# Mutating a minibinder against Paenibacillus HesB

The target is HesB, an Fe-S cluster assembly protein from Paenibacillus.

Target sequence: MNLAIMEINLGGAVMNLRITETAVSCLKQEWGFTDGDYIRVYVRYASGGSEAYALGILREKPENNDQIIQMSSGGFFIYMKQSDLWFLEERNLTIDAKGEDLLFLIE

Starting minibinder, 66 residues: NRPKSMSKKYREALFGAIMKEHKNEVKNNPKAKQEIIEEREFYARHASSEQLKKFFEAIVKEVKKL

Predicted structure:
């Protein structure tokens, strides 16, 4: 399994943000992302499931004043705002894919 | 060492980051204040732990002061 990995250090906690080659391929082939695109991972309301909220993605450039954690993979810039990191609760995030769908694994 | 909750230093750093973002949002669009309050109240109601619930309740309290 090939991974692009970034360490996040916030308040003395060390967490990893990871993305698999499968997820990079999915972003290119199924979601139409191309080189130079910004991909925001964010917290969204998850209706109809057992969870109140989940992670999602947006094609969105960060604003100049945004406090972000960013990595580069597959020609994209993948980021989270620091204000969304509460969702991870100091756990690691792996962005993977199955078919056309992204999988967000928090562990 | 896999905490089920956030450490104090992590919570404090994260609280600061969230409040900085919310202060800027309200400054730029005063209508955002009520939206932020409702969103963070929703997060508190659906929080997976008492620690996280209190965390969002504290954010709501501070946003109301803006």
């Amino acid at each position: 399994m090939n991974l692009a990995i970034m360490e996040i250090n916030l308040g003395g906690a060390v967490m990893n943000l990871r993305i698999t080659e499968t997820a990079v391929s999915c972003l290119k082939q199924e979601w139409g992302f191309t080189d130079g695109d910004y991909i925001r991972v964010y917290v969204r309301y998850a209706s109809g499931g057992s969870e109140a909220y989940a992670l999602g993605i947006l094609r969105e450039k960060p604003e100049n004043n945004d406090q972000i954690i960013q990595m580069s993979s597959g020609g994209f810039f993948i980021y989270m705002k620091q204000s969304d990191l509460w969702f991870l609760e100091e756990r690691n995030l792996t962005i993977d894919a199955k078919g056309e769908d992204l999988l967000f694994l928090i562990e | 060492n896999r905490p089920k909750s956030m450490s104090k230093k992590y919570r404090e750093a994260l609280f600061g980051a969230i409040m900085k973002e919310h202060k800027n949002e309200v400054k730029n669009n005063p209508k955002a204040k009520q939206e932020i309050i409702e969103e963070r109240e929703f997060y508190a109601r659906h929080a997976s732990s008492e620690q996280l619930k209190k965390f969002f309740e504290a954010i709501v309290k501070e946003v109301k002061k803006l």

The site on HesB combines helical residues Q82, S83, L85 and W86 with strand residues L10, A13, M15, V43 and Y53. Loops contribute G11, E51, A52, K81, E89, E90 and R91.

All structures here are modeled, and every statement about binding is a prediction computed from them, not a measurement. Each mutant is made from, and compared with, the best binder so far, the incumbent. The first incumbent is the starting design, which cannot be placed reliably on the target.

1. F42I changes a helix 2 phenylalanine whose contacts are unknown, given the uncertain pose. The mutant ranks about the same and is not kept. It still has no dependable placement, so trading one hydrophobic side chain for another seems to settle nothing.

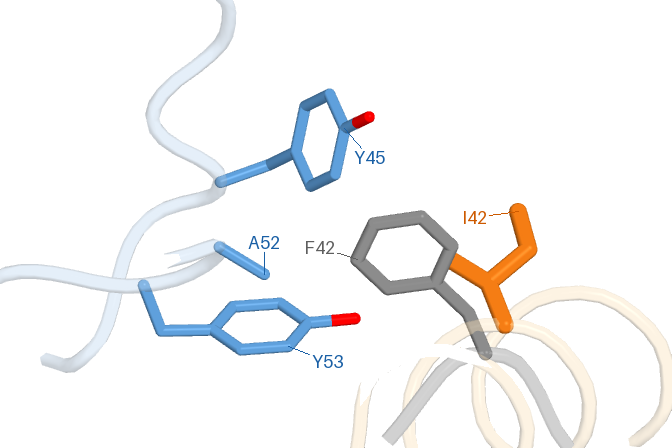
F42I near target Y45, A52 and Y53, with the old side chain in gray, the new one in orange and target residues in blue. Only one of the repeated predictions is pictured each time, with dashes for its possible hydrogen bonds; the description keeps to bonds found in a majority of the models.

2. F42E puts an acid in place of the same phenylalanine. This is a far better predicted binder and becomes the incumbent. The complex now has a credible pose, although E42 only grazes target Y53. That contact hardly explains the gain; perhaps a charged residue here disfavors competing arrangements that phenylalanine and isoleucine allow.

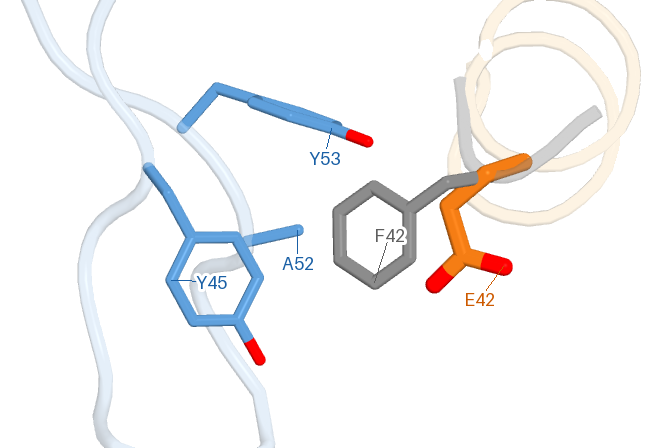
F42E with target Y45, A52 and Y53.

3. Y10F removes the hydroxyl from a helix 1 tyrosine that lies against target L10, A13, M15 and E90 and hydrogen bonds to the backbone of target L85. The mutant ranks higher and is carried forward. F10 keeps those neighbors and exchanges the hydrogen bond for packing against L85. This largely nonpolar patch probably suits the ring, while the bond may not repay the cost of stripping water from the hydroxyl.

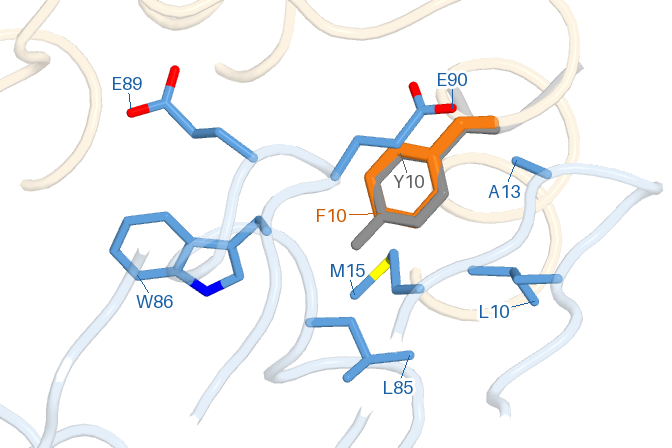
Y10F among target L10, A13, M15, L85 and E90.

4. K9E reverses the charge of a helix 1 lysine that rests on target G12 and A13 and hydrogen bonds to the G12 backbone. It is predicted to impair binding severely and is dropped. E9 just brushes target G11, and binder S48 loses its hydrogen bond to target E89. An added acid may be unwelcome at a site that already carries E89 and E90.

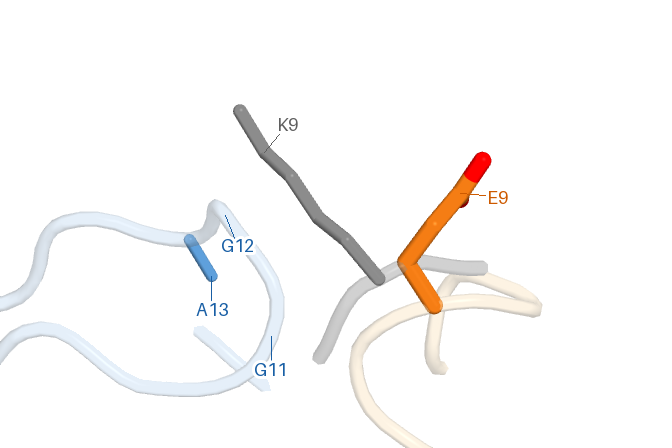
K9E beside target G11, G12 and A13.

5. N24Q/S48K alters a helix 1 asparagine with no lasting target contact and the loop serine bonded to target E89. Predicted binding improves, and both mutations are kept. Q24 stays clear of the target, while K48 gives up the bond and lightly touches target E51. Charge attraction is a plausible reason, but neither mutation is tested alone.

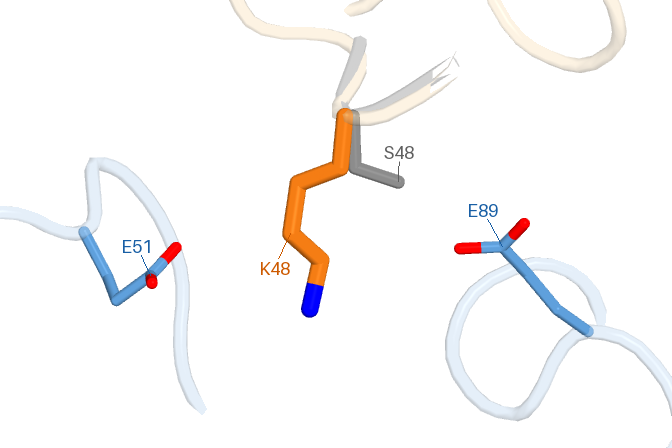
S48K with target E51 and E89.

6. R2P/R40W replaces a loop arginine lying against the like-charged target R91 and a helix 2 arginine that skims target W86. The ranking is essentially unchanged, so the incumbent stays. P2 leaves the target and W40 settles against W86. Binder A17 and Y43 gain contacts while K9 and F10 lose some, so gains and losses may cancel.

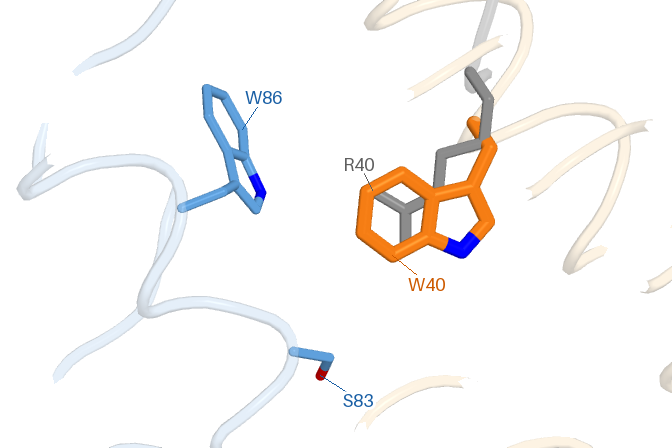
R40W in the double mutant, with target S83 and W86.

7. F10Q puts an amide in place of the ring that now touches target L10, A13, M15, L85, E89 and E90. The mutant ranks far lower and is discarded. The binder can no longer be positioned with confidence, which suggests that the ring is a hydrophobic anchor that flexible, polar glutamine cannot replace.

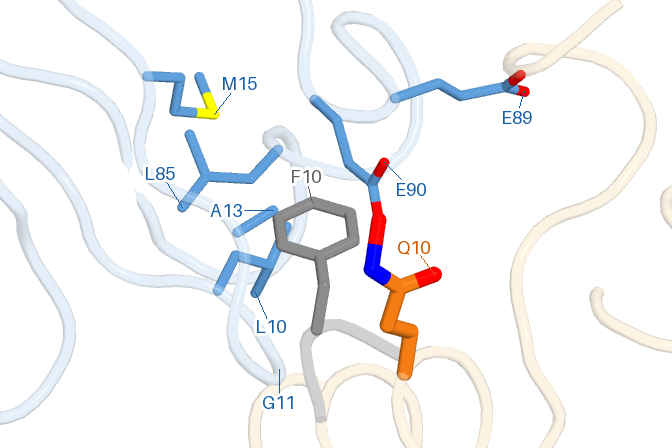
F10Q with target L10, A13, M15, L85, E89 and E90.

8. K9E/Q34K changes the lysine on target G12 and A13 together with a helix 2 glutamine outside the interface. The result is a much poorer predicted binder and is set aside. E9 again only grazes target G11, and K34 finds no partner, though binder R2 and K4 make new contacts with target R91. Given its earlier effect alone, K9E is the likely cause, and adding a lysine elsewhere does not compensate.

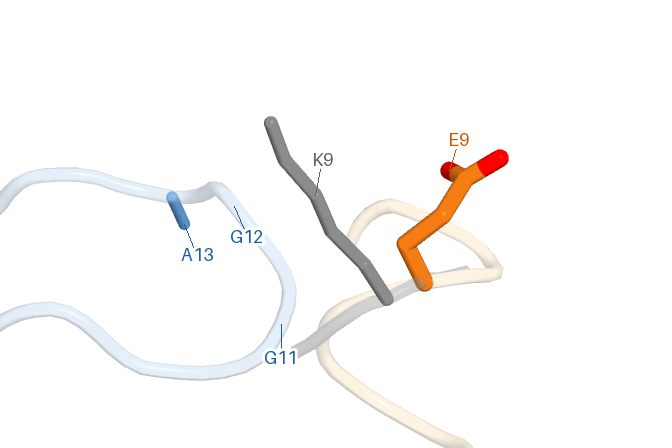
K9E in the double mutant, beside target G11, G12 and A13.

9. E38K reverses a helix 2 charge that has no regular partner on the target. Predicted binding holds level, and the mutation is not adopted. K38 also stays out of contact, which probably explains why either charge is tolerated.

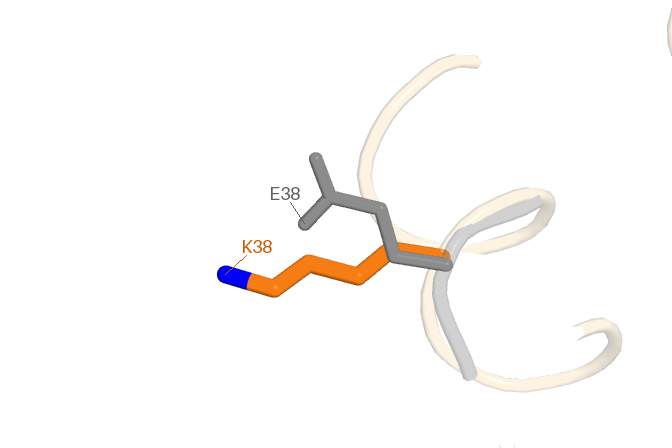
E38K, with no target residue near enough to draw.

10. F10S/K20Q replaces the ring on the target's L10 and M15 patch and a helix 1 lysine resting against target Q67. This mutant ranks far below the incumbent and is dropped. S10 hydrogen bonds to target E90 and the L10 backbone, and Q20 to Q67, but most of the ring's packing disappears and binder K9 shifts to target G11. The mutations are not separated, yet F10Q points the same way: polar groups seem a poor substitute for the ring.

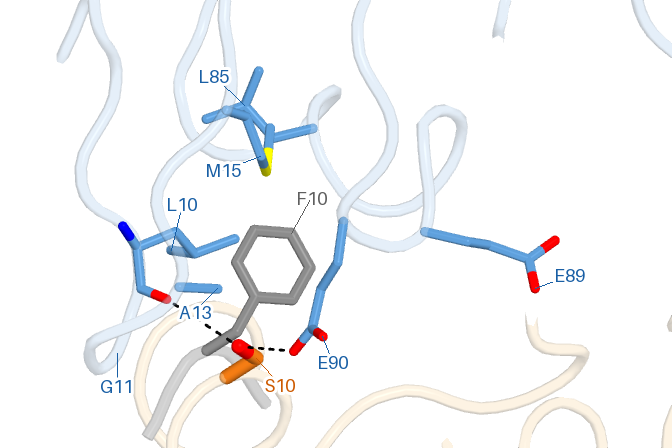
F10S with target L10, G11, M15, L85 and E90.

11. R40W alone replaces the arginine that skims target W86. It ranks about level and is not retained. W40 makes fuller contact with W86, and binder K4, A17 and Q24 pick up contacts. However, binder F10 loses target L85 and binder L52 loses W86, so the tryptophan appears to redistribute packing without a net benefit.

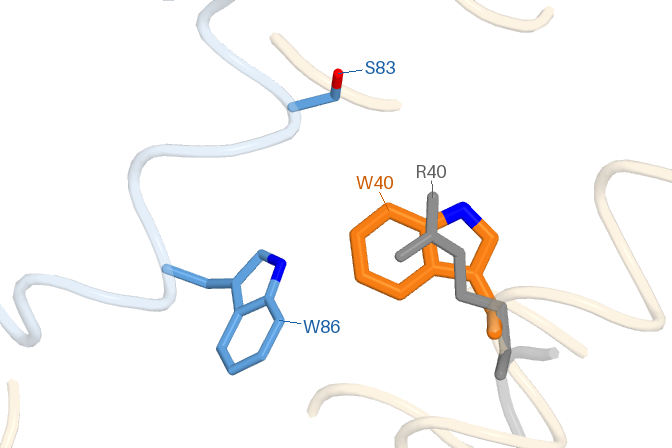
R40W as a single mutation, with target S83 and W86.

12. R2P alone removes the arginine next to target R91. Predicted binding is much the same, and the incumbent stands. P2 makes no lasting contact. Either this end of the binder matters little, or relief from repulsion offsets the lost packing.

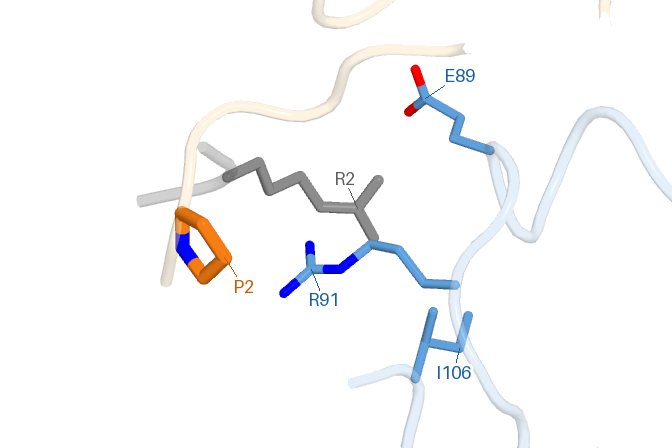
R2P with target E89, R91 and I106.

13. S49N/F56L changes a loop serine in glancing contact with target E89 and a helix 3 phenylalanine lying against target W86. The pair is predicted to impair binding and is not kept. N49 hydrogen bonds to E89, and L56 still reaches W86. Elsewhere, binder R40 and Y43 gain contacts while F10 and K20 lose some. Leucine may cover the indole less well than phenylalanine does, but S49N could also be responsible.

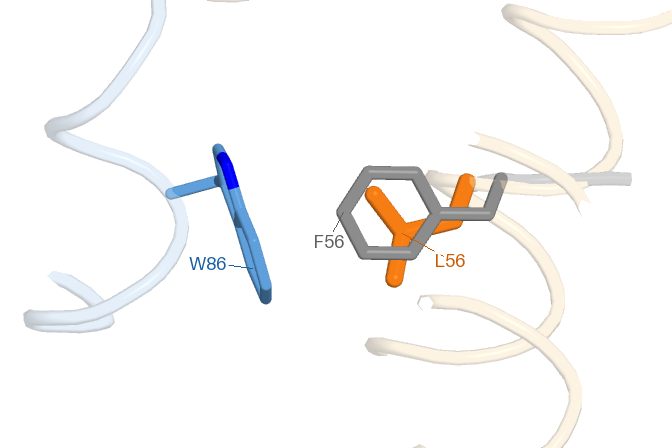
F56L beside target W86.

14. K4S shortens a loop lysine that brushes target E90 and R91. The ranking hardly moves, so the lysine stays. S4 hydrogen bonds to target E89, and binder S5 to that residue's backbone. Such bonds may add little because they replace similar ones to water.

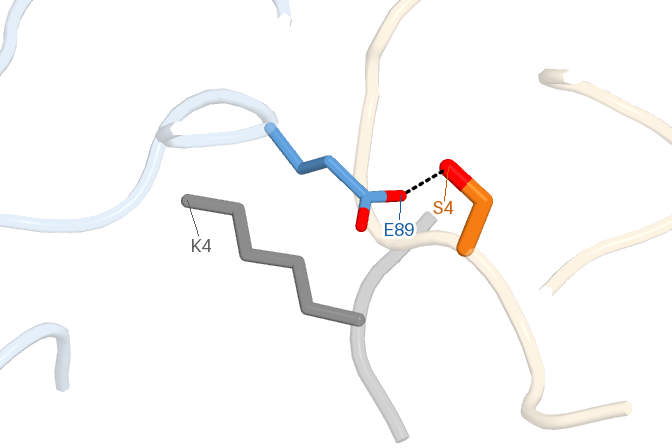
K4S near target E89, with the old binder superimposed on the new pose.

15. H22F/R40W changes a helix 1 histidine with no persistent target contact and the arginine at the edge of target W86. The mutant is a better predicted binder and takes over as incumbent. F22 and W40 both meet target S83, and W40 also lies against W86. Binder A17 reaches target Q82, and binder E21 engages target K81 and the Q82 backbone. Since R40W alone is neutral, H22F makes the difference, whether by itself or in cooperation with W40. Binder K9 loses target G12 and A13 here, suggesting that the K9E penalty owes more to charge than to those contacts.

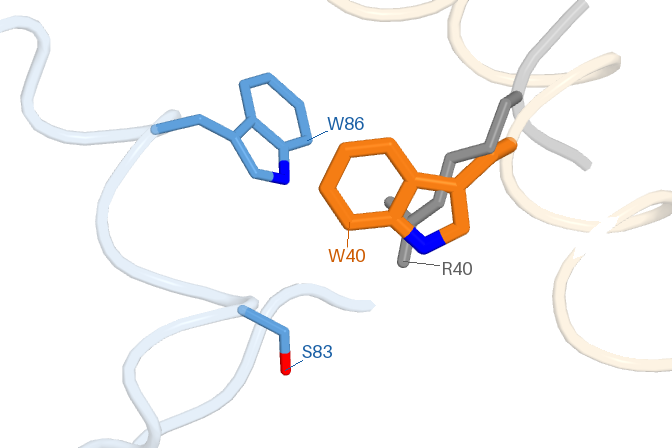
R40W in the H22F/R40W mutant, with target S83 and W86.

16. A13V/Y43R enlarges a helix 1 alanine touching target L10 and replaces a helix 2 tyrosine set against target V43, Y53 and W86. Predicted binding falls sharply, and the incumbent is retained. V13 touches target L10 and G11, while R43 keeps Y53 and W86 and adds a backbone hydrogen bond with Y53, but loses V43. Binder L14, A17 and E21 also lose contacts. Valine may crowd helix 1, or arginine may suit the nonpolar patch poorly; this mutant cannot distinguish the two.

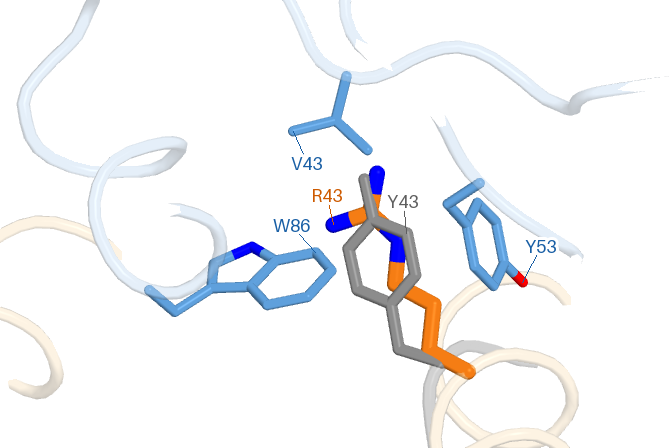
Y43R with target V43, Y53 and W86.

The best design is mutant 15, carrying Y10F/H22F/N24Q/R40W/F42E/S48K. It ranks far higher than the start, and its interface is modeled with confidence.

Final sequence: NRPKSMSKKFREALFGAIMKEFKQEVKNNPKAKQEIIEEWEEYARHAKSEQLKKFFEAIVKEVKKL

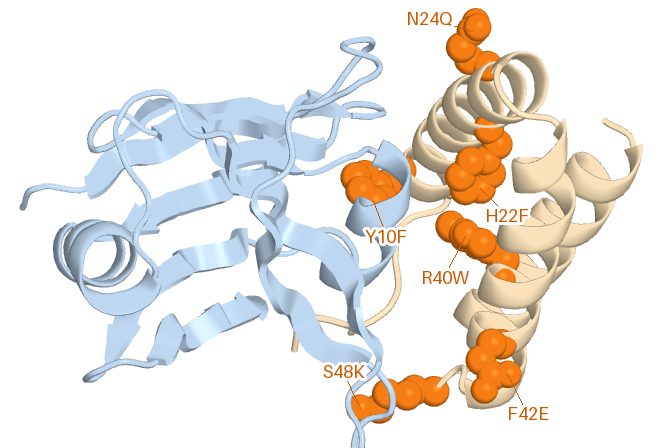
The final complex, with the target in pale blue, the binder in pale orange and side chains that differ from the start as orange spheres.

The predictions favor a binder that covers two nonpolar patches on HesB. The patch around target L10 and M15 takes binder F10, flanked by A13 and L14, and phenylalanine is the best residue tried at position 10. The patch around target W86 takes binder L14 and the aromatics W40, Y43 and F56, with F22 against nearby target S83. Support for these aromatics comes from paired mutations and is less direct.

Around this core, the favored design sets binder E21 against target K81 and binder K48 against target E51 in salt bridges, while binder S7 hydrogen bonds to target E90. Glutamate is strongly preferred at binder position 42, despite making little contact.

The predictions argue against an acid at binder position 9 or a polar replacement for the ring at 10, and against the combinations A13V/Y43R and S49N/F56L. They are largely indifferent to the changes tried at positions 2, 4 and 38, and they do not reward new hydrogen bonds that come at the expense of aromatic packing.